The target is an anaerobic benzoate catabolism transcriptional regulator from Clostridia, or possibly one domain of it.

Target sequence: MEYFEILGIIVCEMRKEKKMSRKTLAMETGYSSTQIGRLERGKIKNPAYKMIAEIENVLDINMRSEIENFANKSDDKIAGIYKN

The site is largely helical. It joins a charged stretch, from Glu13 to Lys23, to a hydrophobic patch that includes Ile6, Ile9 and Phe70.

The starting binder is an antibody Fv: VH: DVQLQESGPSLVKPSQTLSLTCSVTGDSINIGYWSWIRKFPGNRLEYMGYVGSDEDKYYNPSLKSRISITRDTSKNQYYLDLNSVTTEDTATYYCANWGLDYWGQGTLVTVSA VL: DIVLTQSPATLSVTPGNSVSLSCRASQSVLPLLHWYQQKSHESPRLLIKYAKTRLSGIPSRFSGSGSGTDFTLSINSVETEDFGMYFCQQRLQELLTFGGGTKLEIK

Folding the sequences together gives this model.
Amino acid sequence: MEYFEILGIIVCEMRKEKKMSRKTLAMETGYSSTQIGRLERGKIKNPAYKMIAEIENVLDINMRSEIENFANKSDDKIAGIYKN
Amino acid sequence: DVQLQESGPSLVKPSQTLSLTCSVTGDSINIGYWSWIRKFPGNRLEYMGYVGSDEDKYYNPSLKSRISITRDTSKNQYYLDLNSVTTEDTATYYCANWGLDYWGQGTLVTVSA
Amino acid sequence: DIVLTQSPATLSVTPGNSVSLSCRASQSVLPLLHWYQQKSHESPRLLIKYAKTRLSGIPSRFSGSGSGTDFTLSINSVETEDFGMYFCQQRLQELLTFGGGTKLEIK
């Protein structure tokens, strides 16, 4: 499973856990509902750091920590994305 | 304190539509995602689907032609309609939130001629 | 569909002893796996979310472990109130699926 697929799954699960629609996340992050949907389905293979950071801020989560917990491993590629 | 409560008939005849209501107190259903799950005799649990805002719905593919999940935010209720039931639809039906950490008490629905 | 296979189907234990319940997934579900307890005539009760995170109010004798395809619910020093059904449930996909359950009963 690729890291961007894991990222999408986590975004979708955490958004729904916080009772947030895709439209609301889109409005709060400044992206379209279509872009959020594509991210969640793993269709954005190189998501921009800014996109991830806005999502982290709106959902109040640490994406790196969430991915590491779900992947149950350290991943330098994922860590590089968040270390801009 | 979020509470969910199922209501509806306990006996439905084959070929009819099973209709259930989930009444929610302590939270508003106009936000979030709200689920139906059923438990068959023999302890098998099946996720049926959810309803959310913004036309965001999901139905189990095995039920997709027969299932409808809707909501009425003014009553803080959401509903299950399952068409064309057979005896294989006999189960205890639960409503729950997306996280499945809040469940109703469950209602047994028997499909029998 | 992601299939969750729980074993054993029935586990008989004397109160005070420790047990482990197994859940195996047909594909990796990451740690997106929850554990539930269901006693007779009650609705399911969430015990452990995301493989390892015990919910508030759940006794510390319950713990979860594993990731990917192999998951374990451990109960140290089983108490009489712990008898009942236990289910695992995956959240990798919108089609949430449950394991067939393990019945924990008094020996």

Heavy and light chain residues carry the prefixes H: and L:, while target residues have none. Numbering runs sequentially along each chain. Each variant is compared with the template, the best design so far. All structures and outcomes here come from computation, and nothing is measured in an assay.

## H:Asp56 and L:Tyr50

What happens with H:Asp56Phe + L:Tyr50Ile? Predicted binding is far weaker. In the template, H:Asp56 forms a salt bridge with Arg22, while L:Tyr50 hydrogen-bonds to Glu13 and Glu17 and lies against Met14 and Phe70. Neither replacement can supply those polar bonds. The variant yields no reliable structure, however, and we cannot divide the blame.

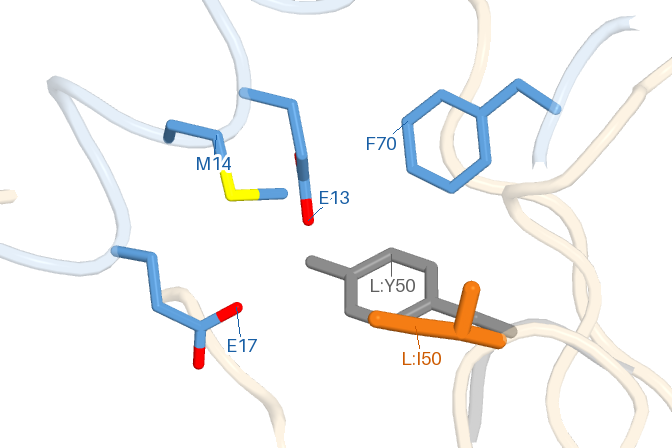
L:Tyr50Ile is overlaid on the template's pose near Glu13, Met14, Glu17 and Phe70, with the old side chain gray, the new one orange and target residues blue. Each close-up shows one of several predicted models, with close polar atoms joined by dashes; the text follows the consensus of the predictions, so the two can differ.

## H:Asp54 and L:Arg91

How does H:Asp54Trp + L:Arg91Asn fare? Predicted affinity falls sharply. H:Asp54 hydrogen-bonds to Ser21 beside Lys23, and L:Arg91 pairs with Glu13. The swaps remove both charges and add a bulky ring, any of which could matter. Again, the variant cannot be placed with confidence.

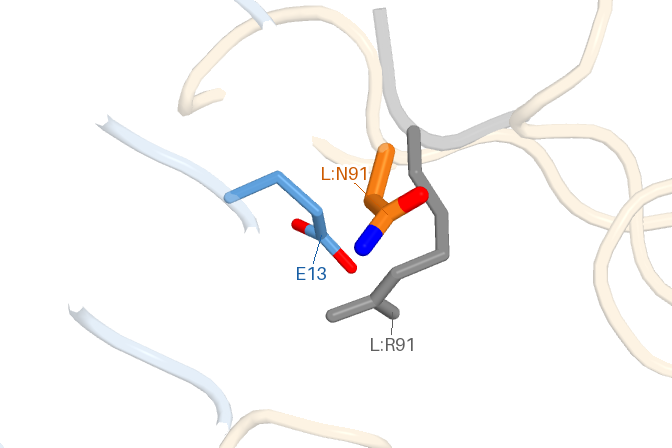
L:Arg91Asn is overlaid on the template's pose beside Glu13.

## H:Asp56, L:Pro31 and L:Gln93

What about H:Asp56Glu + L:Pro31Arg + L:Gln93Gly? Predicted binding is improved. Where aspartate paired with Arg22, the longer H:Glu56 reaches Arg15, touches Ser21 and hydrogen-bonds to the Arg22 backbone. L:Arg31 keeps proline's contact with Phe70 and adds hydrogen bonds to the backbones of Asn69 and Phe70. L:93 makes no lasting contact either way. The new bonds may explain the gain, and all three swaps enter the template.

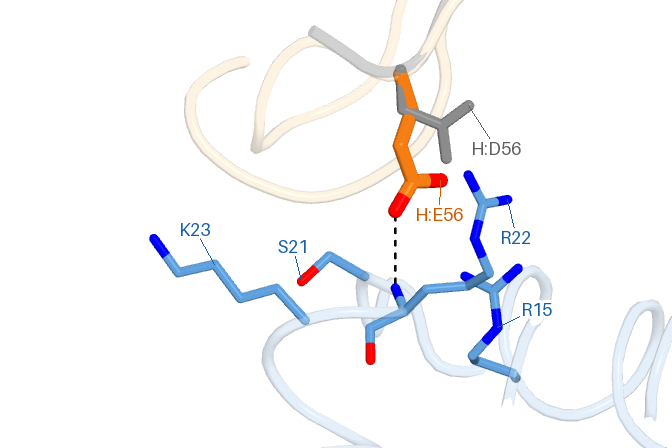
H:Asp56Glu is shown with Arg15, Ser21, Arg22 and Lys23.

## H:Tyr50

What does H:Tyr50Trp do? The predicted effect is negative. Tryptophan rests against Lys16 but lacks tyrosine's hydrogen bond to it. H:Glu56 also loses its bonds to Arg15 and the Arg22 backbone, suggesting that the larger ring disturbs its neighbors in CDR-H2.

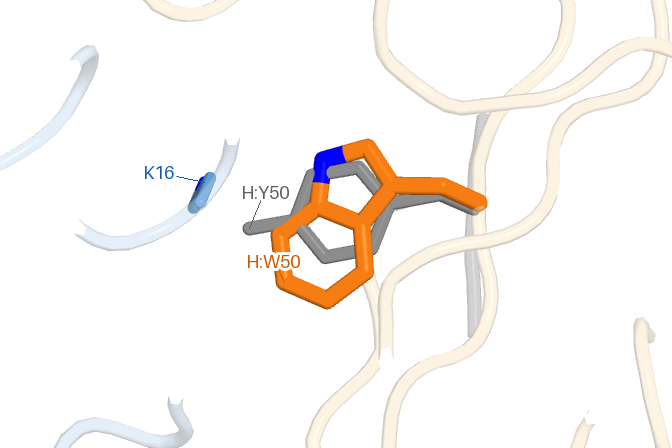
H:Tyr50Trp is shown beside Lys16.

## H:Asp54

How does the template respond to H:Asp54Gln? Predicted binding is reduced. Glutamine stays against Lys23 but gives up the hydrogen bond and contact with Ser21, and the H:Glu56 bridge to Arg15 disappears. A short, acidic side chain probably suits this basic stretch better than a longer, neutral one.

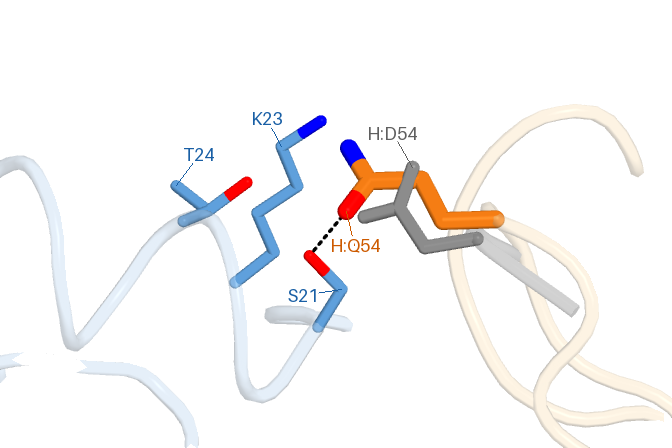
H:Asp54Gln is shown with Ser21, Lys23 and Thr24.

## L:Leu92 and L:Leu95

What follows from L:Leu92Ile + L:Leu95Asp? Predicted affinity rises. L:Ile92 retains Ile9 but leaves Met1, and neither residue at L:95 holds a steady contact. Elsewhere, H:Trp98 settles against Glu13 and Glu17 and H:Tyr33 bonds to the Met20 backbone, although L:Glu94 loses its bridge to Lys16. The benefit may therefore be indirect. Both swaps are carried forward.

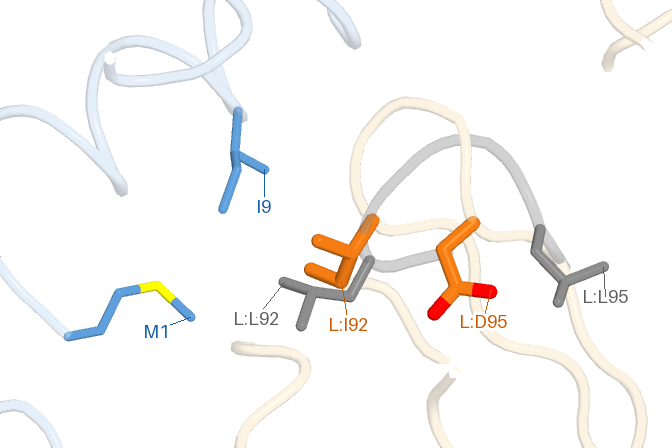
L:Leu92Ile + L:Leu95Asp is shown with Met1 and Ile9.

## H:Ile31, H:Ser53 and L:Arg91

Where does H:Ile31Phe + H:Ser53Thr + L:Arg91Tyr lead? Predicted binding is much weaker. H:Phe31 only grazes Lys19, which isoleucine lay against, while H:Thr53 makes fuller contact with Ser21. L:Tyr91 trades the Glu13 salt bridge for a hydrogen bond to Lys16, and H:Trp98 no longer nestles against Glu13 and Glu17. Both variants lacking L:Arg91 fare badly, which suggests its charge matters, though neither isolates it.

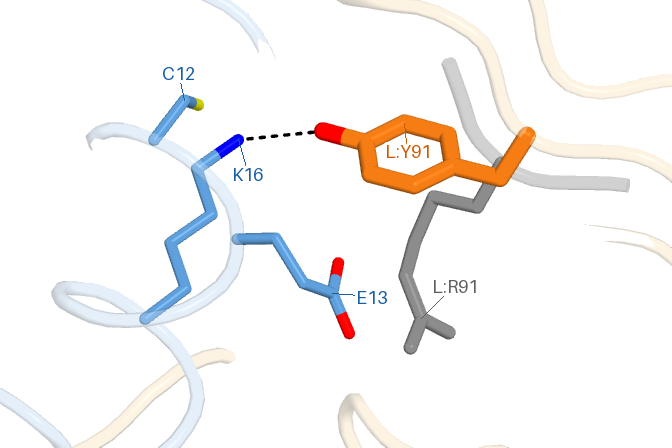
L:Arg91Tyr is shown with Cys12, Glu13 and Lys16.

## H:Tyr33, L:Leu32 and L:Ile92

What comes of H:Tyr33Glu + L:Leu32Tyr + L:Ile92Leu? It is inferior by the score. H:Glu33 still touches Lys16 but loses tyrosine's hydrogen bonds to Arg15 and the Met20 backbone. L:Tyr32 leaves Phe70 for Ile10 and Met14 and bonds to Glu66, while L:Leu92 stays on Ile9. The binder shifts position, and H:Asp54 loses Ser21. New salt bridges to Lys16 and Glu66 apparently do not compensate.

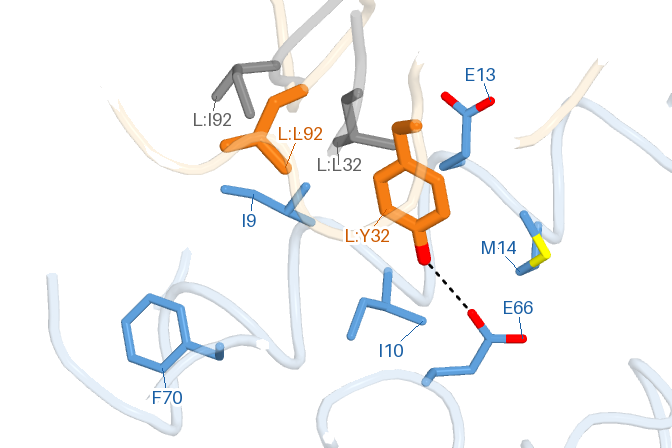
L:Leu32Tyr + L:Ile92Leu is shown with Ile9, Ile10, Glu13, Met14, Glu66 and Phe70.

## H:Tyr33

And H:Tyr33Phe on its own? Predicted binding is stronger, and this becomes the template. Removing the hydroxyl costs the hydrogen bonds to Arg15 and Met20, but the ring now lies against Lys19 and Met20 as well as Lys16. L:Glu94 also regains its Lys16 bridge. Lysine has a long hydrocarbon stem, so a nonpolar ring can suit even this charged surface, and that fit seems worth more than the lost bonds.

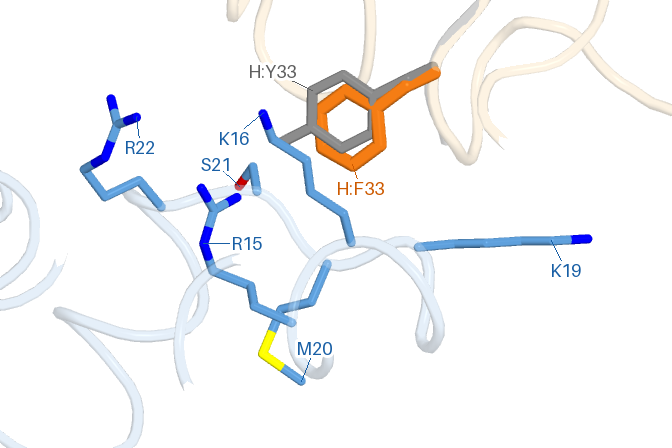
H:Tyr33Phe is shown with Arg15, Lys16, Lys19, Met20, Ser21 and Arg22.

## H:Asp27, H:Gly32 and H:Ser53

What is the result of H:Asp27Glu + H:Gly32Tyr + H:Ser53Asn? The predicted effect is strongly negative. H:Tyr32 gains a hydrogen bond to Lys19, which glycine only brushed. But H:Glu27 loses aspartate's salt bridge to that lysine, H:Asn53 keeps Ser21 but loses serine's bond to the Lys19 backbone, and H:Ile31 parts from Lys19 too. Three larger side chains may overcrowd this spot.

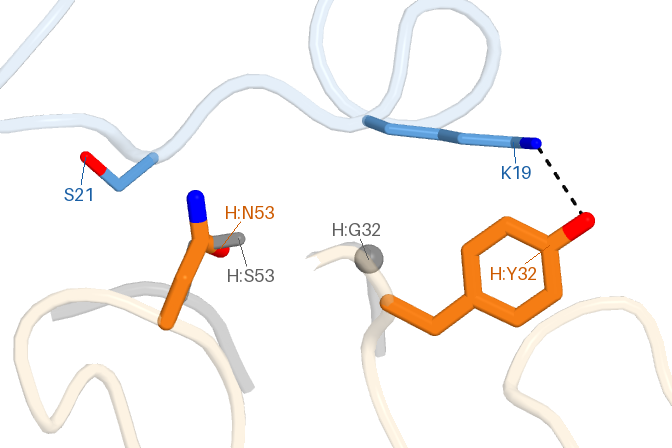
H:Ser53Asn + H:Gly32Tyr is shown with Lys19 and Ser21.

## H:Glu56 and L:Glu94

What do we get from H:Glu56Asp + L:Glu94Asp? Predicted binding is essentially unchanged, and the template stays. Both shorter acids lose their salt bridges to Arg22. H:Asp56 still holds Arg15 and the Arg22 backbone, and L:Asp94 still holds Lys16. Charge seems to count for more than length here, which cautions against crediting H:Glu56 alone for the earlier gain.

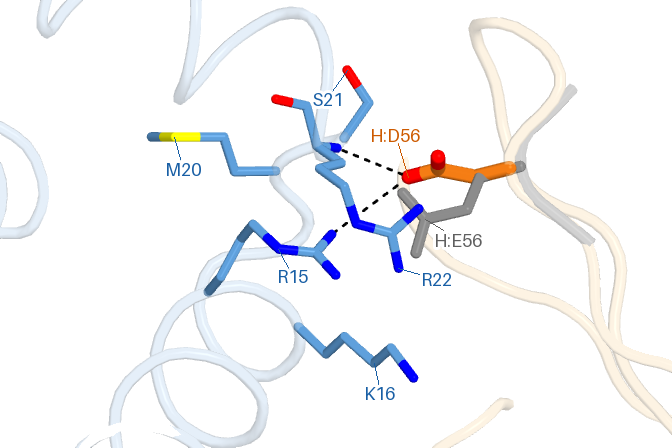
H:Glu56Asp is shown with Arg15, Lys16, Met20, Ser21 and Arg22.

## L:Leu55

What does L:Leu55Met bring? Predicted affinity stays about level, and the swap is not kept. Neither side chain in this CDR-L2 position steadily touches the target. L:Tyr50 lies less closely against Glu17, at no evident cost.

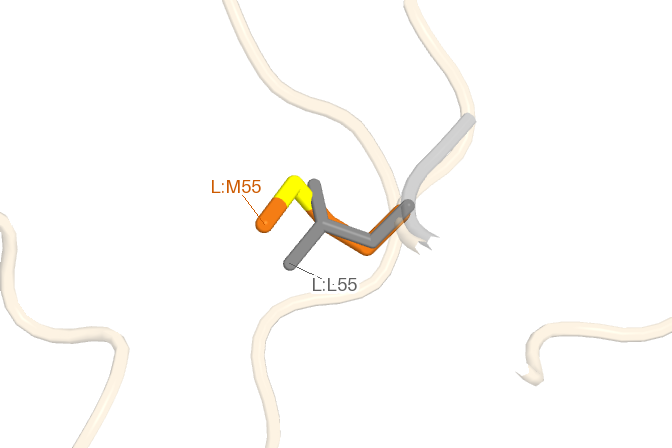
L:Leu55Met is shown with no target residue close enough to draw.

## L:Leu30

How does L:Leu30Phe compare? Predicted binding is weaker. Leucine spans Met1, Ile6, Ile9 and Phe70, whereas phenylalanine reaches only Met1 and Ile6. Both are hydrophobic, so shape is the likely difference: a branched chain fits this patch better than a flat ring.

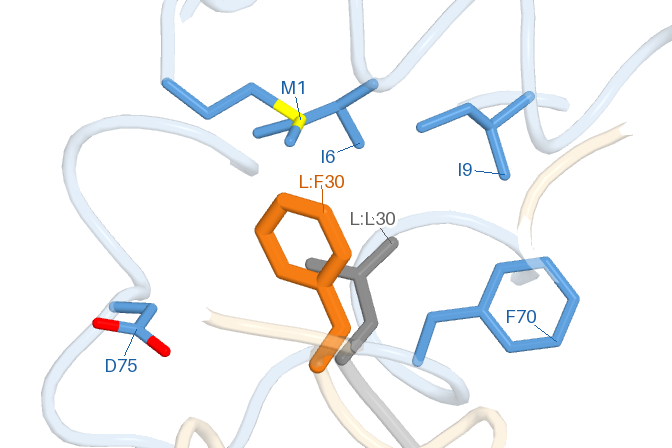
L:Leu30Phe is shown with Met1, Ile6, Ile9, Phe70 and Asp75.

## L:Leu32 and L:Glu94

What happens with L:Leu32Phe + L:Glu94Arg? Predicted affinity falls steeply. L:Phe32 keeps Phe70 but exchanges Glu13 for Ile9. L:Arg94 loses glutamate's salt bridges to Lys16 and Arg22 and merely skims Lys16 and Arg41. Putting a positive charge among basic residues is a plausible cause, though the ring may contribute.

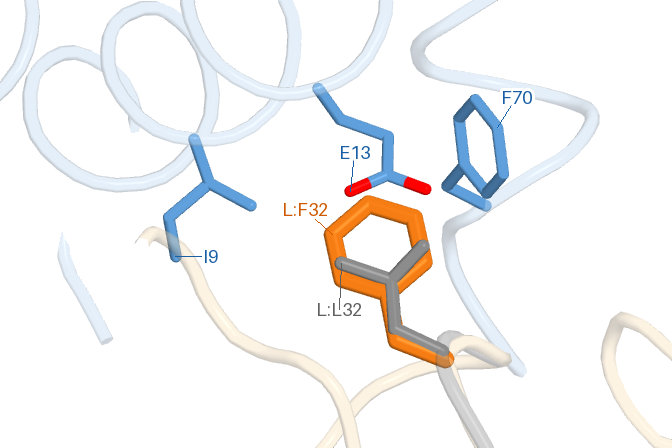
L:Leu32Phe is shown with Ile9, Glu13 and Phe70.

## L:Leu96

What about L:Leu96Ile? The predicted effect is about neutral, so the template stands. Neither isomer has a lasting target contact from this CDR-L3 position. The framework residue L:Ser67 loses a hydrogen bond to Asn72, apparently without penalty.

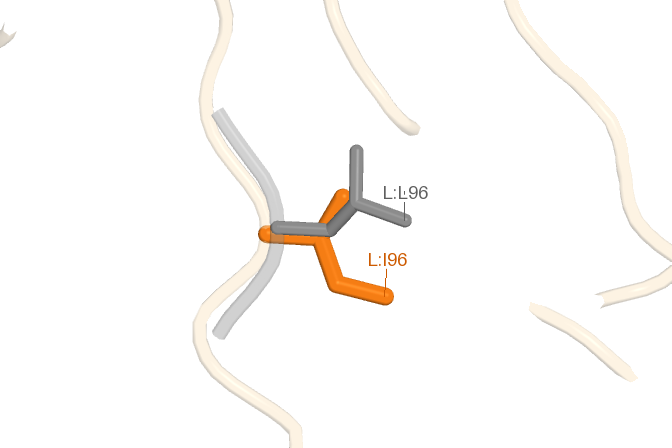
L:Leu96Ile is shown with no target residue near enough to draw.

## What the target wants

The best design combines H:Tyr33Phe + H:Asp56Glu + L:Pro31Arg + L:Leu92Ile + L:Gln93Gly + L:Leu95Asp. Its modelled interface is confident, and its predicted binding is far stronger than that of the starting design.

Its sequence is: VH: DVQLQESGPSLVKPSQTLSLTCSVTGDSINIGFWSWIRKFPGNRLEYMGYVGSDEEKYYNPSLKSRISITRDTSKNQYYLDLNSVTTEDTATYYCANWGLDYWGQGTLVTVSA VL: DIVLTQSPATLSVTPGNSVSLSCRASQSVLRLLHWYQQKSHESPRLLIKYAKTRLSGIPSRFSGSGSGTDFTLSINSVETEDFGMYFCQQRIGEDLTFGGGTKLEIK

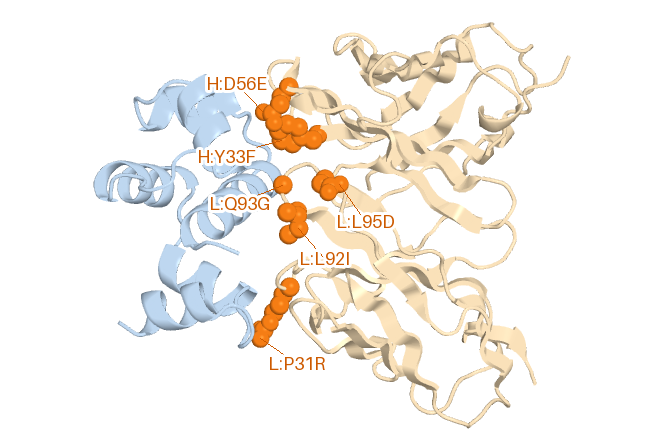
The final complex is shown with the target pale blue, the binder pale orange and the side chains that differ from the start as orange spheres.

Along the basic stretch, the predictions favor acids: aspartate at H:27 for Lys19, aspartate at H:54 for Ser21 and Lys23, and either acid at H:56 and L:94 for Arg15, Lys16 and Arg22. They favor phenylalanine at H:33, against Lys16, Lys19 and Met20, and tyrosine at H:50 to bond with Lys16.

Around Glu13 and Glu17, the best design keeps L:Arg91, L:Tyr50 and H:Trp98. The hydrophobic patch appears to prefer branched aliphatic residues at L:30, L:32 and L:92, with L:Arg31 bonding to the Asn69 backbone. Several of these preferences rest on combined swaps and are less certain.

The predictions argue against larger rings at H:50 and L:30 and glutamine at H:54. More tentatively, they warn against crowding Lys19, removing the charge that faces Glu13, or placing a positive charge opposite Lys16 and Arg22.